# Edits to a nanobody directed at TsaB

The target was TsaB from Paracoccaceae (tRNA (adenosine(37)-N6)-threonylcarbamoyltransferase complex dimerization subunit type 1).

Target sequence: MPTEPLILGFDTSAAHCAAALLRADKVLATRHEDMKRGQAERLMPLLQDVLQDAGHSWRDLDAIAVGIGPGNFTGIRIAVSAARGLALARKIPAVGVSSFEVMAEHATISGEEGALICIPAPRDQVYLQLFDAHGPRAKPVQIDPAAPDGALGVLGATQVVGAMADPIAQALGITQAKTVDISRIALHIAQIAARKLATGQTIARAAPLYIRPADAAPPSDPPPKVLD

Starting nanobody, numbered sequentially along the chain: EVQLVESGGGLVQPGGSLRLSCTASGMSGLVLSMGWYRQAPGNQRELAATIILHTFPAYADSVKGRFTISRDKNTVYLQMNSLKPEDTAVYYCHLDLLSPRGEEFEYWGQGTQVTVSS

In silico complex, binder last:
């Protein structure tokens, strides 16, 4: 890995196509386009536009960084499949970054404190993951904030950070809350991936992050095969 | 039921050309990628070329500039020019499909032999 890697980060896990090109600490180009549909058609042209804005080509890339959710199922698979195809063709790493990790960048976590990162889930539920100063400390869960019996996986949190943080903190009896928007998600994805690569961590193959509801009944059919 | 029908392949001299085709039928949803992998004897299966999200061709470095992948609806074509003995392999059509229900499925063709030898 070069000392100043050129990293293309992108996300389609929410109602957007977002991309950022990063070299070391320097943001070279970004694009963020809100959209509810059409991500599959827009993503690759948008990535080309970001590279062209910065005067770079696909062959210049040292790594791909991609949002793996949680979020919109279809969108996540669009982005992850594109990242894996690009990475495979270029023989460069594809680094997966969760929406939780992005929002955790806005948490100020010190000492023994835990931060509960929250993301909207379908049907008025939330996805939650507990972080400490070193990263995630529990597997993510999906809960109904009106019935917080599944909160055992979130013990030790002293703050709630992320989308809907205030109502989630109130529902869970946590007094500190910080809301965060995702307008810079692609930039944060690239930055987090750059740090992961710089530490020499073994890079797992990028794959969508799936979260089962905490008290869901077993499915009647086996889950479909998901490509890593 | 999804079916991949491959055609093309065969024996060709070094420097020659071949064109592979693969037609997907019986599918609905979004094609995330469609293309060709290859496997030489004793080796792992590796990407040769694919089209990402209908519009973006991506190539392994070993074939770039010599192979051209293209798509017409549900058919992908691999034009292989300036063939070398190192291109000798079984070529598998590969489809990565996202169903309308949001489930991802991977499909493989039966494989087409390409042999480059004098």
């Amino acid at each position: 890995m070069p000392t100043e890697p050129l990293i293309l980060g992108f996300d389609t896990s929410a109602a957007h196509c977002a991309a950022a090109l990063l070299r070391a600490d320097k943001v070279l180009a970004t694009r963020h386009e809100d959209m509810k549909r059409g991500q599959a058609e827009r993503l690759m042209p948008l990535l080309q536009d970001v590279l062209q804005d910065a005067g770079h080509s696909w062959r210049d890339l040292d790594a791909i960084a991609v949002g793996i959710g949680p979020g919109n199922f279809t969108g996540i698979r669009i982005a992850v499949s594109a990242a894996r195809g690009l990475a495979l063709a270029r023989k460069i790493p594809a680094v997966g970054v969760s929406s939780f990790e992005v929002m955790a960048e806005h948490a100020t976590i010190s000492g023994e404190e835990g931060a509960l990162i929250c993301i909207p889930a379908p049907r008025d539920q939330v996805y939650l993951q507990l972080f400490d100063a070193h990263g995630p400390r529990a597997k993510p869960v999906q809960i109904d904030p009106a019935a917080p019996d599944g909160a055992l996986g979130v013990l030790g949190a002293t703050q709630v950070v992320g989308a809907m943080a205030d109502p989630i903190a109130q529902a869970l009896g946590i007094t500190q809350a910080k809301t965060v928007d995702i307008s810079r998600i692609a930039l944060h994805i690239a930055q987090i991936a750059a740090r992961k690569l710089a530490t020499g961590q073994t890079i797992a193959r990028a794959a969508p992050l799936y979260i089962r509801p905490a008290d869901a009944a077993p499915p009647s059919d086996p889950p479909p095969k998901v490509l890593d | 039921e999804v079916q991949l029908v491959e055609s093309g392949g065969g024996l060709v001299q070094p420097g020659g050309s071949l064109r592979l085709s693969c037609t997907a039928s019986g599918m609905s949803g979004l094609v995330l990628s469609m293309g060709w992998y290859r496997q030489a004897p004793g080796n792992q299966r590796e990407l040769a070329a694919t089209i990402i999200l209908h519009t973006f061709p991506a190539y392994a470095d070993s074939v770039k500039g010599r192979f051209t992948i293209s798509r017409d609806k549900n058919t992908v074509y691999l034009q292989m020019n300036s063939l070398k003995p190192e291109d000798t392999a079984v070529y598998y059509c590969h489809l990565d499909l996202l169903s309308p229900r949001g489930e991802e499925f991977e499909y493989w063709g039966q494989g087409t032999q390409v042999t480059v030898s004098s």

All structures and outcomes below were computed rather than measured, and real binding may differ.

Design 1. Tyrosine in place of Asp96, tryptophan in place of Leu98 and glutamine in place of Gly102, all in CDR3, were predicted to be a large setback against the reference (the best design so far, initially the starting nanobody). Asp96 had hydrogen-bonded to target Ser81, Leu98 had packed against target Thr74 and Arg77, and the Gly102 backbone had hydrogen-bonded to that arginine. The variant could not be placed reliably, perhaps because the bulkier residues crowded this patch.

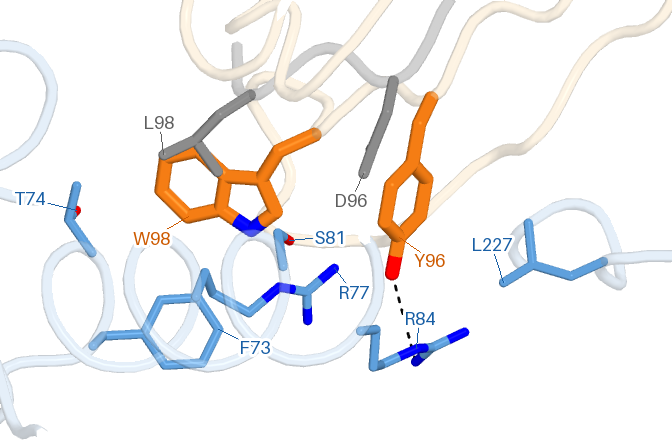
Tryptophan at 98 and tyrosine at 96 near target Thr74, Arg77 and Ser81, with old side chains gray, new ones orange and target residues blue. Throughout, dashed lines are the polar contacts of just the one model drawn; some don't hold up in repeat predictions, and the text doesn't count them.

Design 2. The variant with leucine in place of Phe56, in CDR2, was expected to lose much of its affinity. The ring had rested against target Met44 and Trp58, and no dependable pose remained without it. Leucine is also hydrophobic, so this site probably needed phenylalanine's size or flat aromatic face.

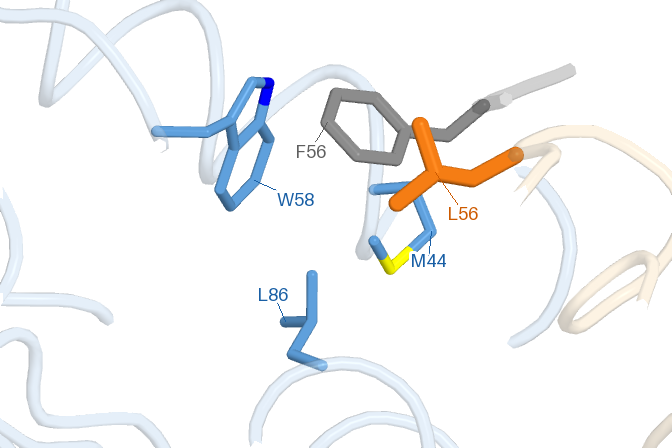
Leucine in place of Phe56, with target Met44, Trp58 and Leu86.

Design 3. With glutamine in place of Glu104, in CDR3, binding was predicted to improve. Glutamate had packed against target Arg77, whereas its neutral counterpart only grazed it, so the contacts did not explain the gain. This design became the reference.

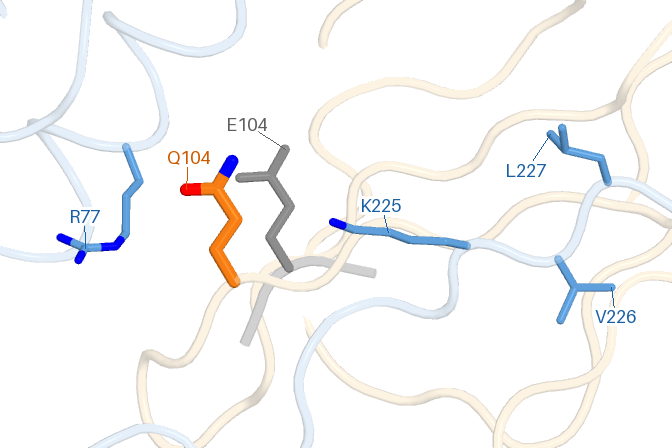
Glutamine in place of Glu104, with target Arg77, Lys225 and Leu227.

Design 4. Lysine in place of Leu53, arginine in place of Phe56 and asparagine in place of Asp96 were likely a major setback, and the model found no convincing pose. CDR2 Leu53 had lain against target Ala40, Leu43 and Ile78. Positive charges at 53 and 56 plausibly suited this nonpolar surface poorly, although the edit at Asp96, the partner of target Ser81, may have contributed.

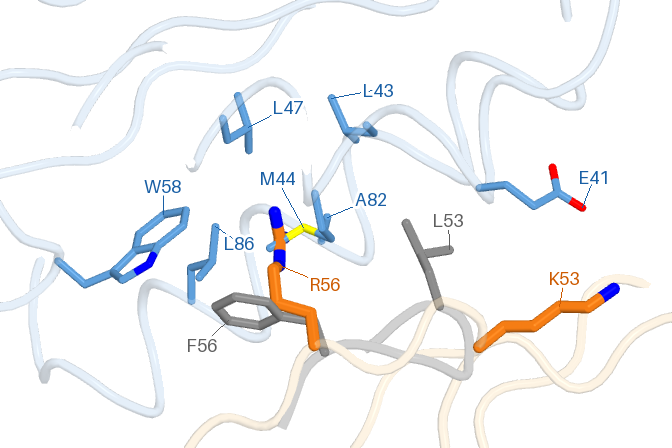
Lysine at 53 and arginine at 56, overlaid on the reference pose, with target Leu43, Met44 and Trp58.

Design 5. The variant with threonine in place of Ser99, lysine in place of Gly102 and glutamine in place of Glu103 was predicted to gain affinity. Gly102 had only brushed target Phe73 and Arg77. Lysine now packed against Phe73, as did binder Leu98, while Gln103 newly skimmed the ring and position 99 still made no lasting contact. Better coverage of Phe73 may have helped, but no single edit could be credited. All three were carried into the new reference.

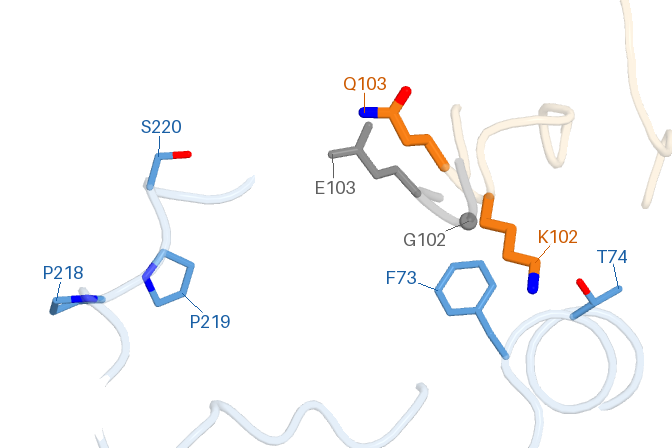
Lysine at 102 and glutamine at 103, with target Phe73 and Thr74.

Design 6. With phenylalanine in place of Tyr59, alanine in place of Asp96 and proline in place of Leu98, binding was expected to weaken sharply. No reliable pose emerged. Binder Tyr59 had scarcely reached target Ala89, making the CDR3 edits likelier causes: alanine cannot keep the side-chain hydrogen bond to target Ser81, and proline offers less surface to target Phe73, Thr74 and Arg77.

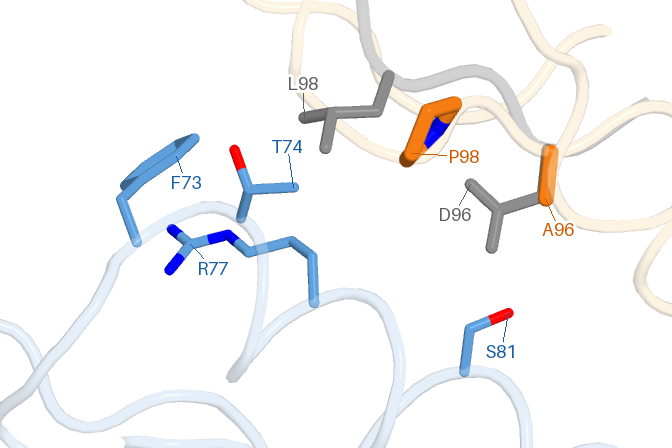
Proline at 98 and alanine at 96, overlaid on the reference pose, with target Phe73, Thr74, Arg77 and Ser81.

Design 7. Isoleucine in place of Leu30, aspartate in place of Ile52 and aspartate in place of Glu106 were a large predicted setback, leaving the pose uncertain. CDR2 Ile52 had nestled among target Met44, Ala82, Gly85 and Leu86, where burying a carboxylate would probably be costly. The other edits were conservative, though not tested separately: Leu30 had packed against target Ala40 and Ile78, and Glu106 had merely grazed target Lys225.

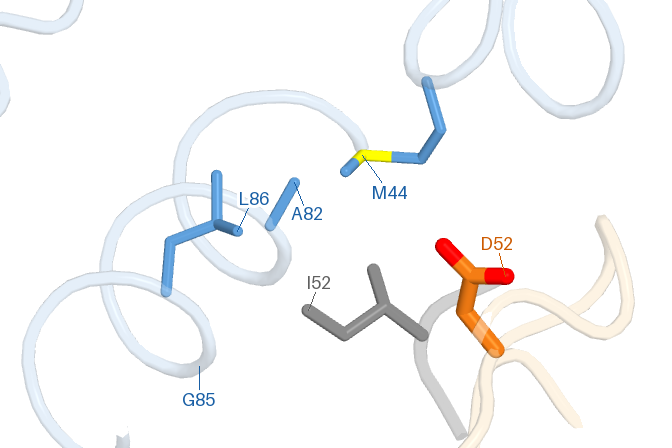
Aspartate in place of Ile52, overlaid on the reference pose, with target Met44, Ala82, Gly85 and Leu86.

Design 8. The variant with serine in place of Thr55, serine in place of Arg101 and glycine in place of Lys102 was expected to keep the affinity of the reference, which was retained. Positions 55 and 101 had no persistent contacts before or after. Glycine only brushed target Phe73, and binder Leu98 stopped packing against it, suggesting that this packing mattered less than design 5 had implied.

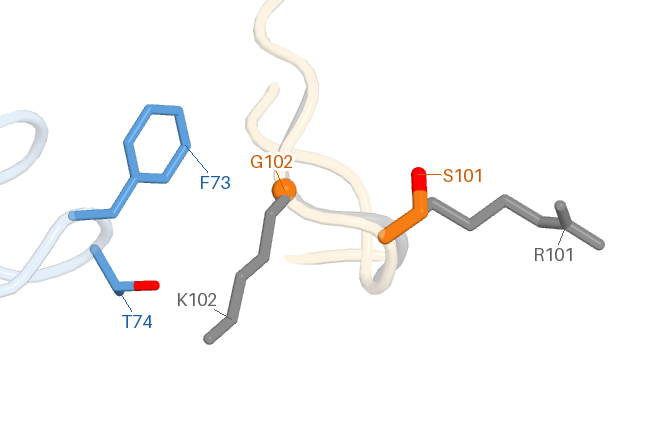
Glycine at 102 and serine at 101, with target Phe73 and Thr74.

Design 9. With proline in place of Leu32, in CDR1, modelled binding weakened greatly. Leucine had packed against target Arg77, Ile78 and Ser81, whereas proline just skirted Arg77 and Ser81. The pose shifted, and binder Leu30 left target Ala40 and Ile78, while the salt bridge from binder Glu46 to target Lys91 broke. Binder Asp96 gained salt bridges to target Arg84 and Arg205, and Leu98 reached target Val80, but these apparently could not replace the CDR1 packing.

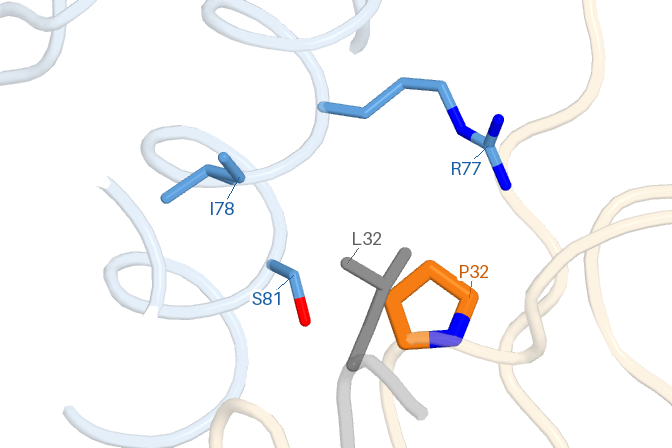
Proline in place of Leu32, with target Arg77, Ile78 and Ser81.

Design 10. Glycine in place of Ser33, in CDR1, was predicted to be roughly neutral, and the reference stood. A faint contact with target Ser81 disappeared, along with the salt bridge from binder Glu46 to target Lys91. Neither seemed to contribute much.

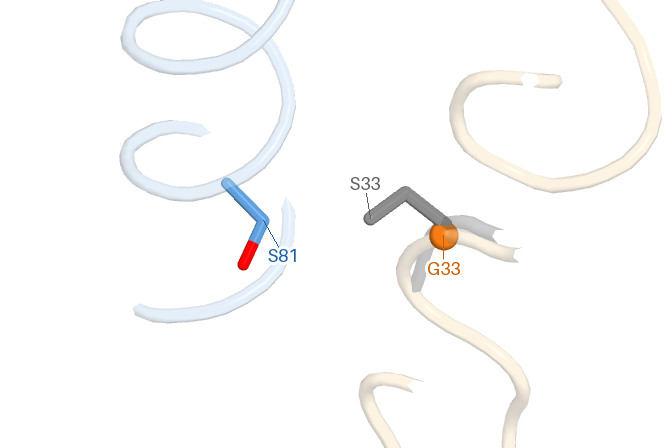
Glycine in place of Ser33, with target Ser81.

Design 11. The variant with methionine in place of Asp96 was predicted to lose affinity heavily. The hydrogen bond to target Ser81 vanished, and methionine made no stable contact in exchange. Binder Leu32 also lost target Arg77, and the Glu46 salt bridge opened again. This single edit suggested a specific need for aspartate, consistent with the tyrosine, asparagine and alanine variants in designs 1, 4 and 6.

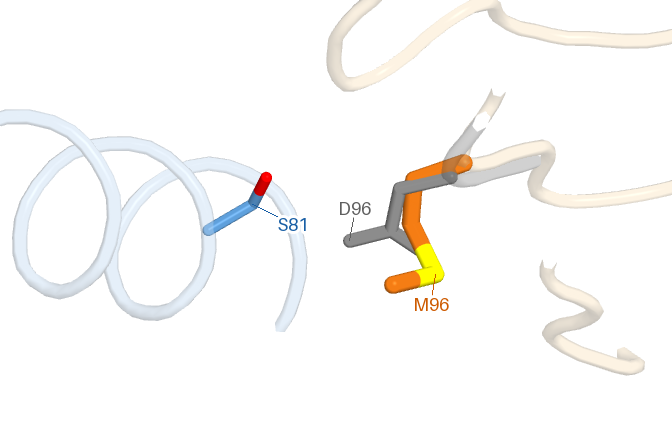
Methionine in place of Asp96, with target Ser81.

Design 12. With leucine in place of Ser33, glycine in place of His54 and valine in place of Phe105, binding was expected to improve. Leucine packed against target Ser81, which serine had hardly reached, and binder Gln104 gained a hydrogen bond to the same residue. Positions 54 and 105 remained without steady contacts, and binder Leu98 stopped packing against target Phe73 and Arg77. A closer fit around Ser81 was a plausible explanation, though the edits were not separated. This design became the reference.

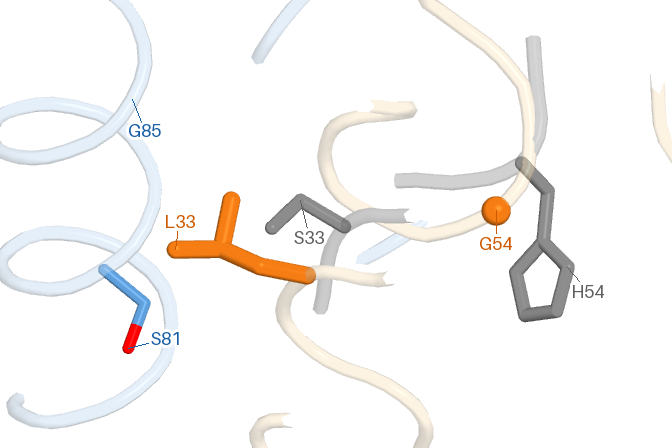
Leucine at 33 and glycine at 54, with target Ser81 and Gly85.

Design 13. Phenylalanine in place of Leu33, tyrosine in place of Leu53 and aspartate in place of Phe56 were likely a severe setback, with no trustworthy pose. The new rings may have been too large for the spaces beside target Ser81 (position 33) and target Ala40, Leu43 and Ile78 (position 53). Aspartate also removed the aromatic contact with target Met44 and Trp58, a loss already poorly tolerated in design 2.

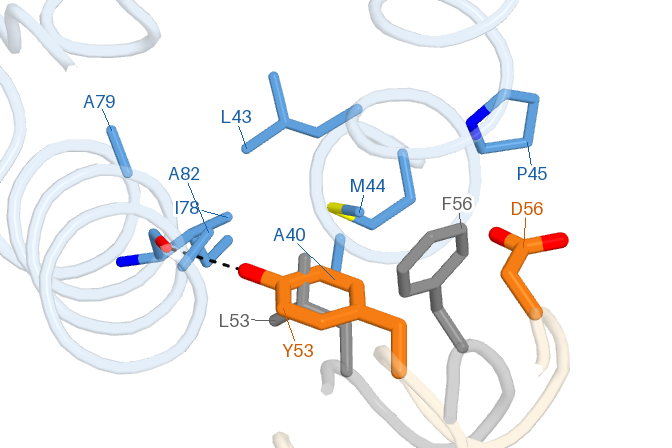
Tyrosine at 53 and aspartate at 56, with target Ala40, Leu43, Met44 and Ile78.

Design 14. The variant with tyrosine in place of Leu53, leucine in place of Phe56 and histidine in place of Glu106 was expected to lose substantial affinity. Its placement was again uncertain. The edits altered the nonpolar CDR2 contacts and replaced the glutamate that, in this reference, formed a salt bridge with target Arg84. Leucine at 56 had been damaging alone, so little could be inferred about the other two.

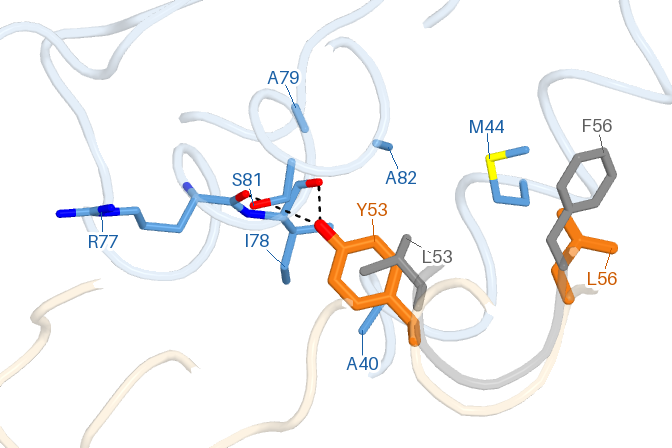
Tyrosine at 53 and leucine at 56, with target Ala40, Met44 and Ile78.

Design 15. With leucine in place of Tyr59, tyrosine in place of Lys102 and isoleucine in place of Glu106, predicted binding stayed about the same, and the reference was kept. Position 59 still grazed target Ala89. Tyrosine packed against target Phe73 as lysine had, and binder Leu98 regained that ring. Isoleucine gave up the salt bridge to target Arg84, which was therefore probably dispensable or offset by the added packing.

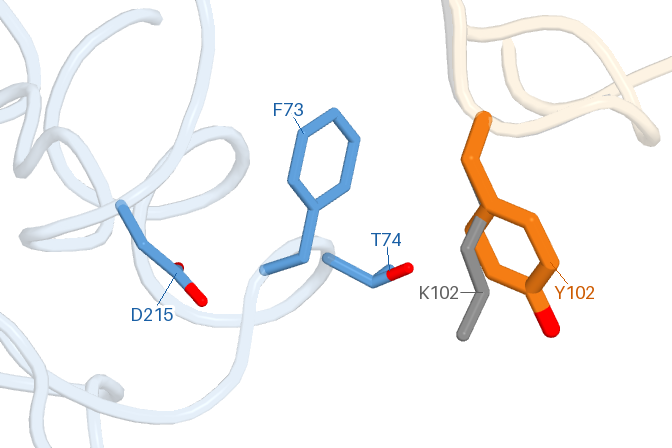
Tyrosine in place of Lys102, with target Phe73, Thr74 and Asp215.

Design 16. Proline in place of Ala58, in CDR2, was a predicted setback. Alanine had lightly touched target Ala89, whereas proline packed against target Trp58, and binder Leu32 lost its packing against target Arg77. Proline's rigid backbone may have disturbed the fit by more than the new contact repaid.

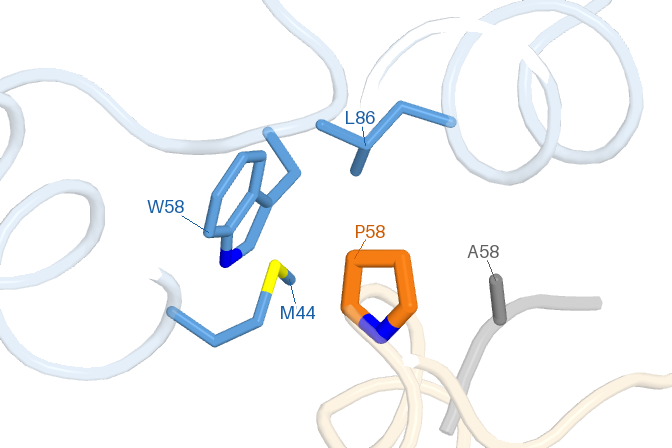
Proline in place of Ala58, with the reference binder overlaid on the new pose, beside target Met44, Trp58 and Leu86.

Design 12 was the best overall, with a confidently modelled interface and predicted binding far better than that of the starting nanobody. It carried leucine at 33, glycine at 54, threonine at 99, lysine at 102, glutamine at 103 and 104, and valine at 105.

Final sequence: EVQLVESGGGLVQPGGSLRLSCTASGMSGLVLLMGWYRQAPGNQRELAATIILGTFPAYADSVKGRFTISRDKNTVYLQMNSLKPEDTAVYYCHLDLLTPRKQQVEYWGQGTQVTVSS

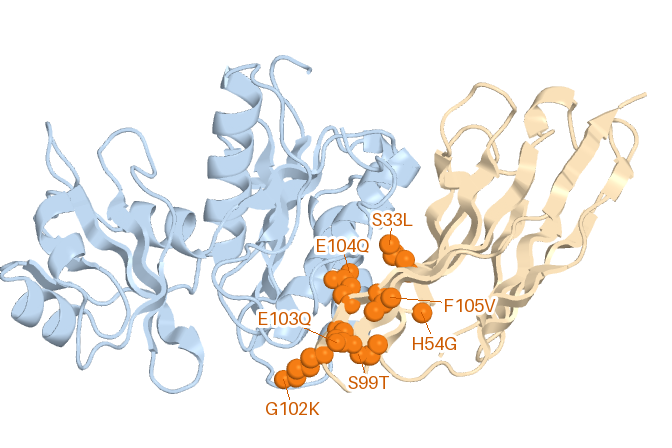
The whole final complex, with the target pale blue, the binder pale orange and side chains that differ from the start as orange spheres.

The predictions favored a hydrophobic binder surface against the target's helices. Leu30, Leu32, Ile52 and Leu53 supplied aliphatic packing around target Ala40, Leu43, Met44, Ile78 and Leu86, and position 56 needed an aromatic ring against target Met44 and Trp58. Framework Leu47 covered target Leu88 and Ala89, and framework Asp61 paired with target Arg90, though neither was varied.

Around target Ser81, the model preferred aspartate at 96 as a hydrogen-bond partner, glutamine over glutamate at 104 and, less certainly, leucine at 33. Binder positions 59, 102 and 106 appeared tolerant. The predictions argued against proline at 32 or 58 and against replacing Phe56 or Asp96. On the weaker evidence of combined edits, they also disfavored charge at 52 or 53, large rings at 33 or 53, and tryptophan or proline at 98.